# Nanobody design against the FG-GAP repeat protein of Nitratifractor salsuginis

Target sequence: MRLFPKLIFFLMFTALAWTSQTKPGDFIPKGYREVERYKGDLNGDGRDDLVLIIKRIDKRNIVTDFAGQKVDRNRRGIIILFKSRNGYRLAARNTDCFSSENEEGGIYFPPELWIEIKKGKLYIEYLHGRYGYWQYVFRYHHSHFELIGYDASINHGPVVEKFISINFLTKKKLIRINTNKNAQGGDERFIERWSCIKWGQLITLSEIKDFDKLDWKFQKLFYEDLVESVGKKKELDR

Starting nanobody, numbered sequentially like the target rather than by an antibody scheme: DVQLQASGGGSVQAGGSLRLSCVASQNLSMLDIMGWYRQVPGSQRERVALIGGVRLRYAGSVEGRFTISRDNAKNSIYLQMNNLKPEDSAVYYCRAIDYRDYWGQGTQVTVSS

A model of the two together, with the target as the first chain:
């Protein structure tokens, strides 16, 4: 009698399929919570993947500063999940790479973190109003999210004073410097300088320990170019 | 203490337009981040549009239909909403950031099919 084995196998298959479905919450590490979620196709399979912004939950990181204000030093991270037929699978995790909302306390106000998924690329942007913005572009390539682009502006109010753009695939750097000292915003006059950079392996999303330190590292390339503009050029190496 | 007053909501048929206004009660620096958020009952508040310095950001669902703008002389921001859809029905809140986080009371937008 062959019917019972086939029926049992069919029921076991359907039960296994339902019990094997993974949910986004299954990938959030203990001691973290989800704070934001974004959808888009990151691996080119035509399915919407997920990007989760997570935040650490640790009461020891909620401290009182010298001004008597509570500050939350719990950092944020990113989890990327690829949509599969039976749920999700982990594509990348980086749990503490973003600053907290109020890391230093006092008059500091952190930049607004913005995530976009466009044309198969991940855009991570900090928008900081009067101070400008900085943006990182990642692609998924051979099991990694690789940093392929960095843009930043340094503003004085509505005026863009400086701009840097780095393409890590072509190894080209663009800087712009505003020369209109009477600019009011939108009427800047830029001089542009292009240069080649020496760059080894692409940085991966998972290995970035602190995006603020990474931003500082890249903005130093502008300052070095500014010194070279006044004196002599210096090749960026290592 | 700063208050943000949002206005200009109302009822409109799909395909129609509305213009939201947000006025600050005190002179705020127009150099900081300002924006519009919306909330449907039972859902999380979502970002609709931001202005920070000269950079504009729009949610994908409203890009090409909504325009955020600023009038520095009136200490105000606006949201021009064109080609409205029933999915745009929500309470709209304005937000301003100037060392502190300020929220308006909200204005209801209702789009009928």
């Amino acid at each position: 009698m062959r019917l019972f084995p086939k029926l049992i196998f069919f029921l076991m298959f359907t039960a296994l399929a339902w019990t094997s479905q993974t949910k986004p919450g299954d990938f959030i590490p203990k001691g973290y919570r989800e704070v934001e979620r974004y959808k888009g196709d990151l691996n080119g399979d035509g399915r919407d993947d997920l990007v989760l912004i997570i935040k650490r939950i640790d009461k020891r990181n909620i401290v009182t500063d010298f001004a008597g204000q509570k500050v939350d030093r719990n950092r944020r991270g990113i989890i990327i999940l690829f949509k599969s037929r039976n749920g999700y699978r982990l594509a990348a995790r980086n749990t503490d790479c973003f600053s907290s909302e109020n890391e230093e306390g006092g008059i500091y106000f952190p930049p607004e973190l913005w995530i976009e998924i466009k044309k198969g690329k991940l855009y991570i942007e900090y928008l900081h109003g009067r101070y400008g913005y900085w943006q990182y572009v990642f692609r998924y390539h051979h099991s990694h999210f690789e940093l392929i682009g960095y843009d930043a502006s340094i503003n004085h109010g509505p005026v863009v004073e400086k701009f840097i753009s780095i393409n890590f695939l072509t190894k080209k750097k663009l800087i712009r410097i505003n020369t209109n000292k009477n600019a009011q915003g939108g009427d800047e006059r830029f001089i542009e300088r292009w240069s080649c950079i020496k760059w080894g392996q692409l940085i991966t999303l998972s290995e970035i320990k602190d995006f603020d330190k990474l931003d500082w590292k890249f903005q130093k390339l502008f300052y070095e170019d500014l010194v070279e503009s006044v004196g002599k050029k210096k090749e960026l190496d290592r | 203490d700063v208050q943000l007053q949002a206005s200009g909501g109302g009822s409109v048929q799909a395909g129609g337009s509305l213009r939201l206004s947000c006025v600050a009660s005190q002179n705020l620096s127009m150099l900081d981040i300002m924006g519009w958020y919306r909330q449907v009952p039972g859902s999380q508040r979502e970002r609709v549009a931001l202005i920070g310095g000269v950079r504009l950001r729009y949610a994908g669902s409203v890009e090409g239909r909504f325009t955020i703008s600023r009038d520095n002389a009136k200490n105000s921001i606006y949201l021009q909403m064109n080609n409205l859809k029933p999915e745009d029905s929500a309470v709209y809140y304005c937000r301003a950031i100037d060392y502190r986080d300020y929220w308006g009371q909200g204005t209801q937008v209702t789009v009928s099919s």

All structures and outcomes here were computed by structure prediction, and none was measured.

## 1. Arg55Lys

In the binder's CDR2, Arg55 formed a salt bridge with target Glu125, lay against Leu127 and Tyr133, and hydrogen-bonded to that tyrosine. Replacing it with lysine was predicted to weaken binding, and the starting design remained the baseline. The candidate could not be placed reliably on the target. Lysine keeps the charge, so the site probably also needs arginine's flat, hydrogen-bonding guanidinium group.

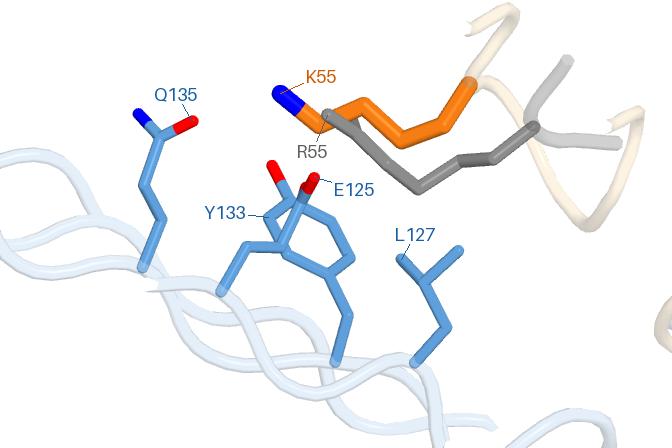
Arg55Lys near Glu125, Leu127 and Tyr133, with the old side chain in gray, the new one in orange and target residues in blue. These views use one predicted model apiece and draw its polar contacts as dashes; only those that persist from model to model count as bonds in the text.

## 2. Arg95Asn

Arg95, in the binder's CDR3, made a salt bridge with target Glu112. With asparagine there, predicted binding weakened sharply, and the mutation was dropped. No dependable complex emerged, plausibly because a short, neutral amide cannot replace that charge pair.

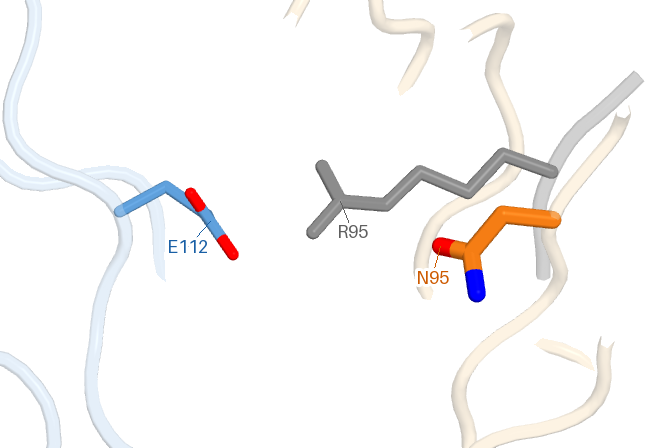
Arg95Asn beside target Glu112.

## 3. Gly52Tyr

The binder's Gly52, in CDR2, only grazed target Leu127 and Gly129. Tyrosine was predicted to weaken binding greatly, so glycine stayed. The binding mode became uncertain. There may be little room for a side chain here, or the loop may need a backbone shape that glycine adopts most easily.

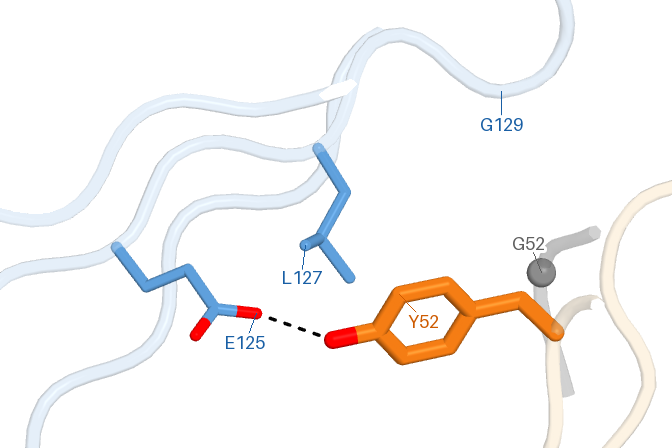
Gly52Tyr near target Glu125, Leu127 and Gly129.

## 4. Arg57Trp

Binder Arg57, also in CDR2, rested against target Trp114 and paired with Glu125. A large predicted weakening of binding followed the change to tryptophan, which was discarded. The model found no convincing placement. A rigid, uncharged ring cannot form the salt bridge and probably fits poorly among the target's acidic side chains.

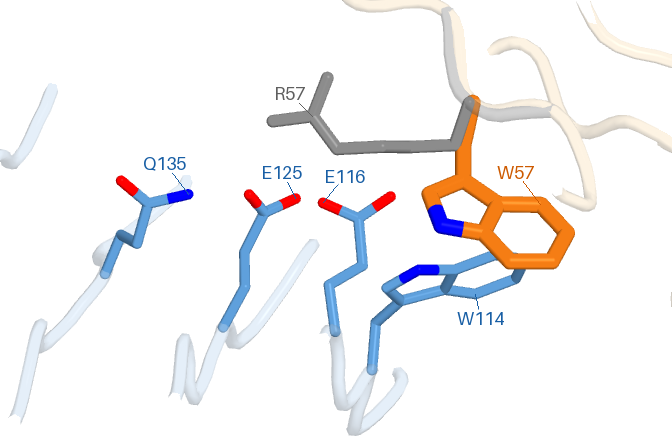
Arg57Trp laid onto the earlier design's pose, with target Trp114, Glu116 and Glu125.

## 5. Ile97Thr

Ile97 in the binder's CDR3 leaned on target Phe109. Threonine was predicted to strengthen binding, and this candidate became the baseline. Thr97 kept the Phe109 contact, while binder Leu50 gained one with target Glu112. A smaller, more polar side chain may have let the binder settle differently, though the contacts do not establish why.

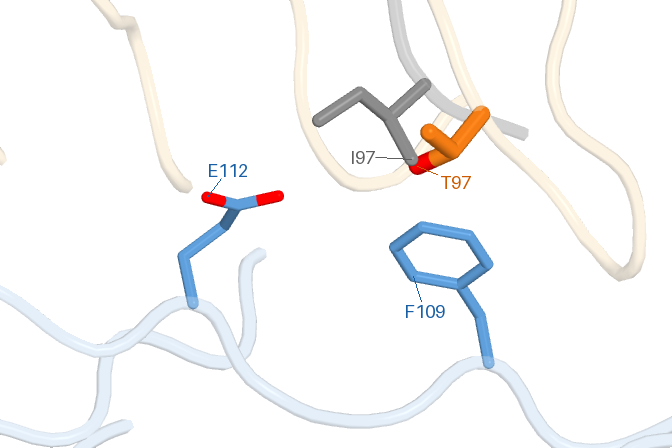
Ile97Thr with target Phe109 and Glu112.

## 6. Leu31Asp

Leu31, in the binder's CDR1, had no lasting contact with the target. Aspartate made predicted binding much weaker and was not kept. Asp31 reached target Arg130, Gly157 and Pro158, and binder Ile33 reached Gly129, but binder Tyr99 lost target Ile107. No salt bridge with Arg130 appeared, so the new charge may have been partly buried without compensation.

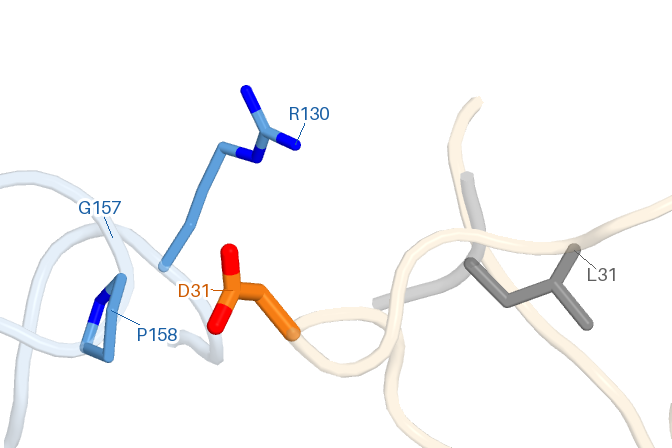
Leu31Asp near target Arg130, Gly157 and Pro158, with the old binder laid onto the new pose.

## 7. Gly52Asn

This candidate put asparagine in place of binder Gly52, which lightly brushed target Leu127 and Gly129. Binding was predicted to weaken substantially, leaving the baseline unchanged. Asn52 pressed against both residues, and binder Asp32 and Ile33 met Gly129, but binder Arg55 lost its hold on Leu127. Even a modest side chain seemed to disturb how CDR2 sat.

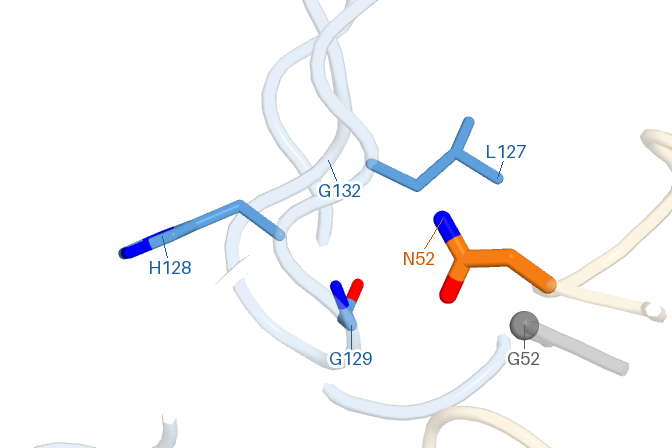
Gly52Asn among target Leu127, His128, Gly129 and Gly132.

## 8. Gly52His

Histidine was tried at the same binder glycine, at the edge of target Leu127 and Gly129. It too was predicted to weaken binding greatly and was set aside. His52 touched target Leu127, Gly129 and Gly132 and hydrogen-bonded to the Gly129 backbone, while binder Asp32 and Ile33 also gained Gly129. However, binder Ile33, Arg55 and Tyr99 lost target Glu112, Leu127 and Ile107, respectively. Together, the substitutions here suggested that a side chain at this position disrupts the surrounding fit.

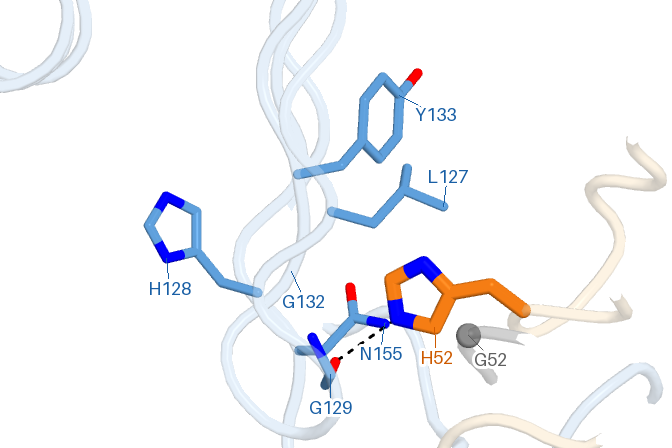
Gly52His near target Leu127, Gly129, Gly132 and Tyr133.

## 9. Tyr99Trp

The binder's Tyr99, in CDR3, lay against target Ile107. Tryptophan left predicted binding about the same, and the baseline kept tyrosine. Trp99 no longer engaged Ile107 and only skimmed target Phe109, suggesting that the Ile107 contact contributed little or was easily compensated.

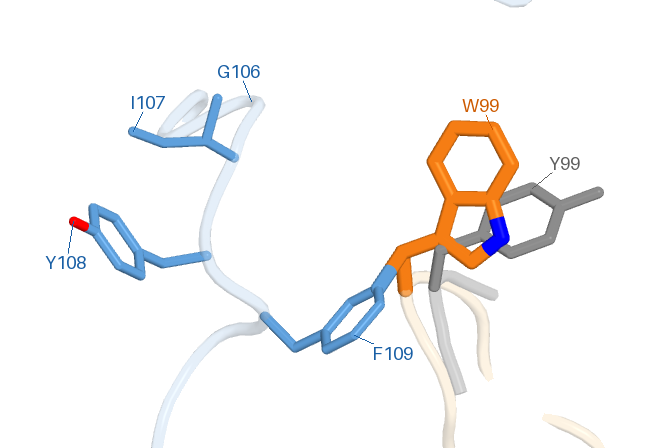
Tyr99Trp beside target Ile107, Tyr108 and Phe109.

## 10. Leu50Phe

Leu50, in the binder's CDR2, nestled against target Glu112 and Trp114. Phenylalanine was predicted to weaken binding, so leucine was retained. Phe50 touched the same residues, and binder Ile33 gained target Phe109. These contacts did not explain the decline, although a rigid ring may fit the space less well than leucine.

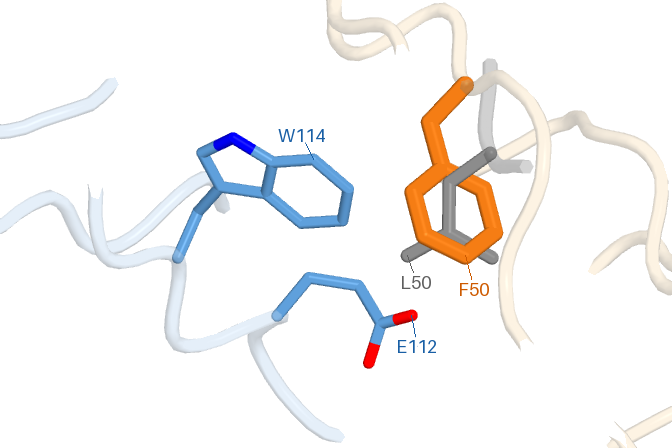
Leu50Phe with target Glu112 and Trp114.

## 11. Ile33Tyr

In the baseline, Ile33 of the binder's CDR1 contacted target Glu112 and Leu127. Predicted binding was far weaker with tyrosine, and the mutation went no further. The candidate had no well-defined position on the target, perhaps because the ring was too large for a space that suited a compact, branched side chain.

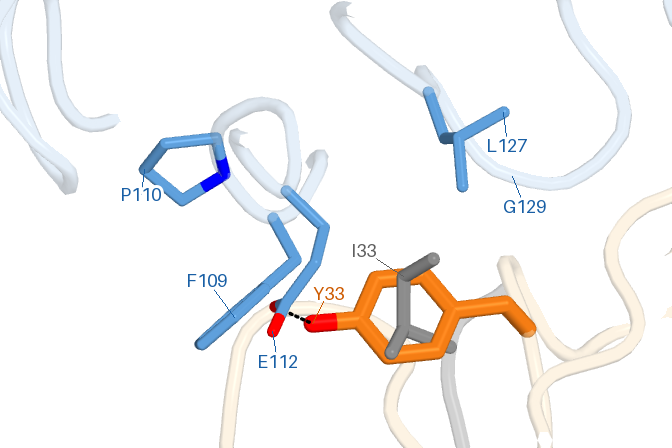
Ile33Tyr near target Phe109, Glu112, Leu127 and Gly129.

## 12. Gly53Phe

Binder Gly53, in CDR2, made only glancing contact with target Gly129. Introducing phenylalanine was predicted to strengthen binding, and the baseline now carried Ile97Thr+Gly53Phe. The ring lay against target Arg130, Gly157 and Pro158. Binder Asp32 and Ile33 gained contact with Gly129, and Asp32 hydrogen-bonded to the Arg130 backbone, although binder Thr97 lost target Phe109. Aromatic rings stack well against proline and exposed backbone, so Phe53 probably helped by covering this loop surface.

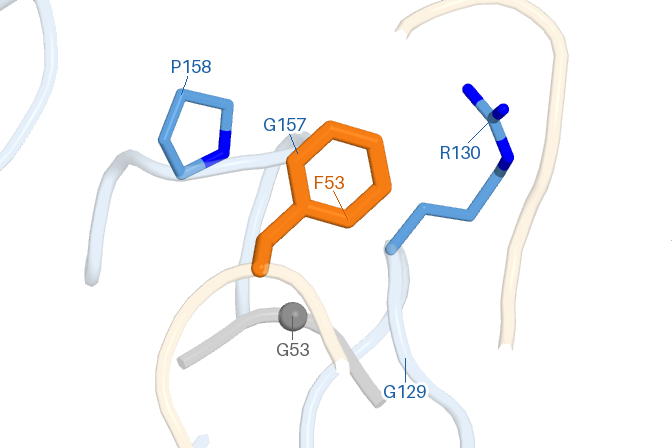
Gly53Phe with target Gly129, Arg130, Gly157 and Pro158.

## 13. Arg95Thr

Binder Arg95 still formed its salt bridge with target Glu112. The change to threonine was predicted to weaken binding severely and was not adopted. Thr95 made no consistent contact with the target. As with asparagine, the likely cause was the loss of both reach and positive charge.

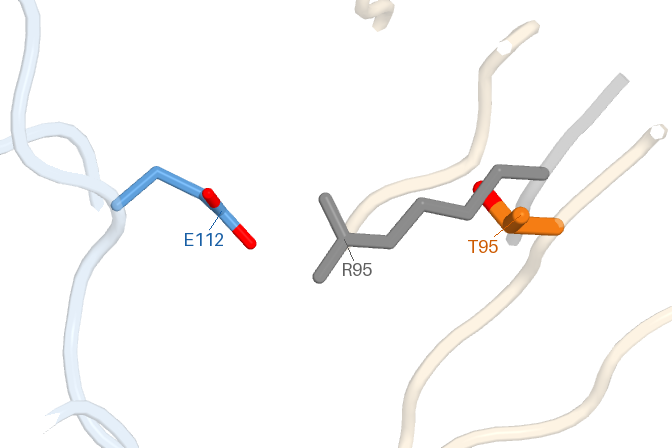
Arg95Thr beside target Glu112.

## 14. Phe53Leu

The binder's Phe53 covered target Arg130, Gly157 and Pro158. With leucine, binding was predicted to weaken considerably, so phenylalanine stayed. Leu53 touched the same residues, and the contacts alone did not account for the difference. A broad, flat ring presumably matches this surface better than a branched aliphatic group.

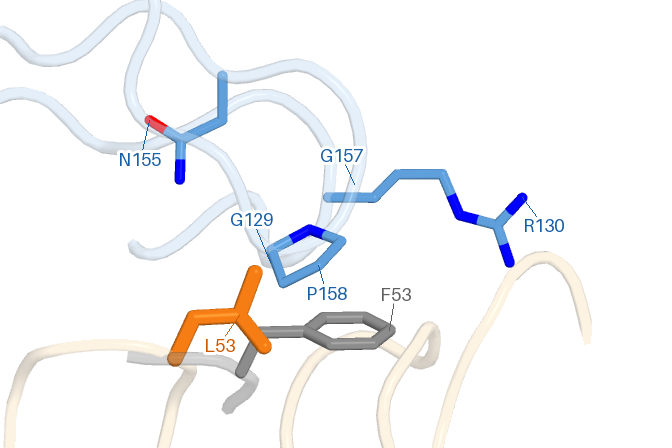
Phe53Leu near target Arg130, Gly157 and Pro158.

## 15. Tyr58Pro

Tyr58, in the binder's CDR2, was only marginally in contact with target Trp114 and Glu116. Proline brought a large predicted weakening of binding and was rejected. The complex could not be modelled with confidence. Proline restricts the backbone and lacks an amide hydrogen, so it may have distorted the segment carrying binder Arg55 and Arg57.

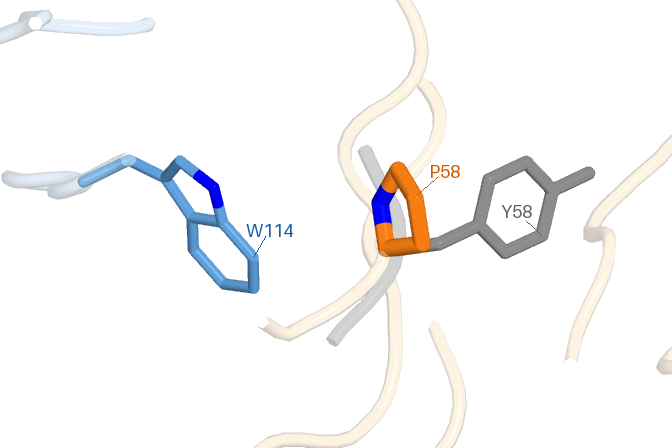
Tyr58Pro beside target Trp114.

## 16. Arg57Lys

Binder Arg57 lay along target Trp114 and made a salt bridge with Glu125. Lysine was predicted to strengthen binding and was carried into the baseline. Lys57 preserved both interactions, lay closely against Glu125 and added a salt bridge with target Glu116. Its flexible chain and compact charge probably let it serve both glutamates, which uncharged tryptophan could not do.

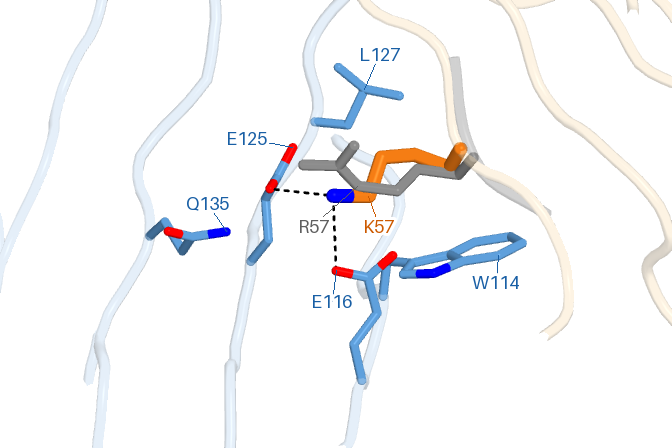
Arg57Lys with target Trp114, Glu116 and Glu125.

## Final design

The best design carried Ile97Thr+Gly53Phe+Arg57Lys. It was predicted to bind much more strongly than the starting nanobody, and its interface was modelled with confidence.

Final sequence: DVQLQASGGGSVQAGGSLRLSCVASQNLSMLDIMGWYRQVPGSQRERVALIGFVRLKYAGSVEGRFTISRDNAKNSIYLQMNNLKPEDSAVYYCRATDYRDYWGQGTQVTVSS

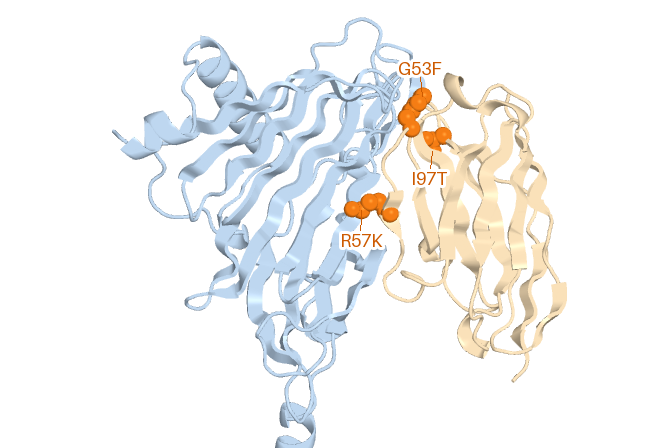
The whole final complex, with the target in pale blue, the binder in pale orange and the side chains that differ from the start as orange spheres.

## What the predictions favor

The predictions favor long, positive side chains facing the target's acidic strands: binder Arg95 for Glu112, Arg55 for Glu125 and Tyr133, and Lys57 for Glu116 and Glu125. Arginine and lysine were not interchangeable, since the same swap hurt at binder position 55 and helped at 57. The binder's framework Arg47, never mutated, also formed salt bridges with target Glu36 and Glu112.

On the target's loops, they favor an aromatic ring at binder position 53, covering Arg130, Gly157 and Pro158. Binder Asp32, also untested, paired with target Arg130 in the final model. Aliphatic side chains suited binder positions 33 and 50, next to target Leu127 and Trp114, respectively. Threonine was preferred to isoleucine at binder position 97, while 99 accepted tyrosine or tryptophan.

In the binder, the predictions argue against replacing Gly52, removing the charge at 57 or 95, and introducing aromatic rings at 33 or 50, aspartate at 31 or proline at 58. Added contacts alone were a poor guide, as several candidates gained them while predicted binding weakened.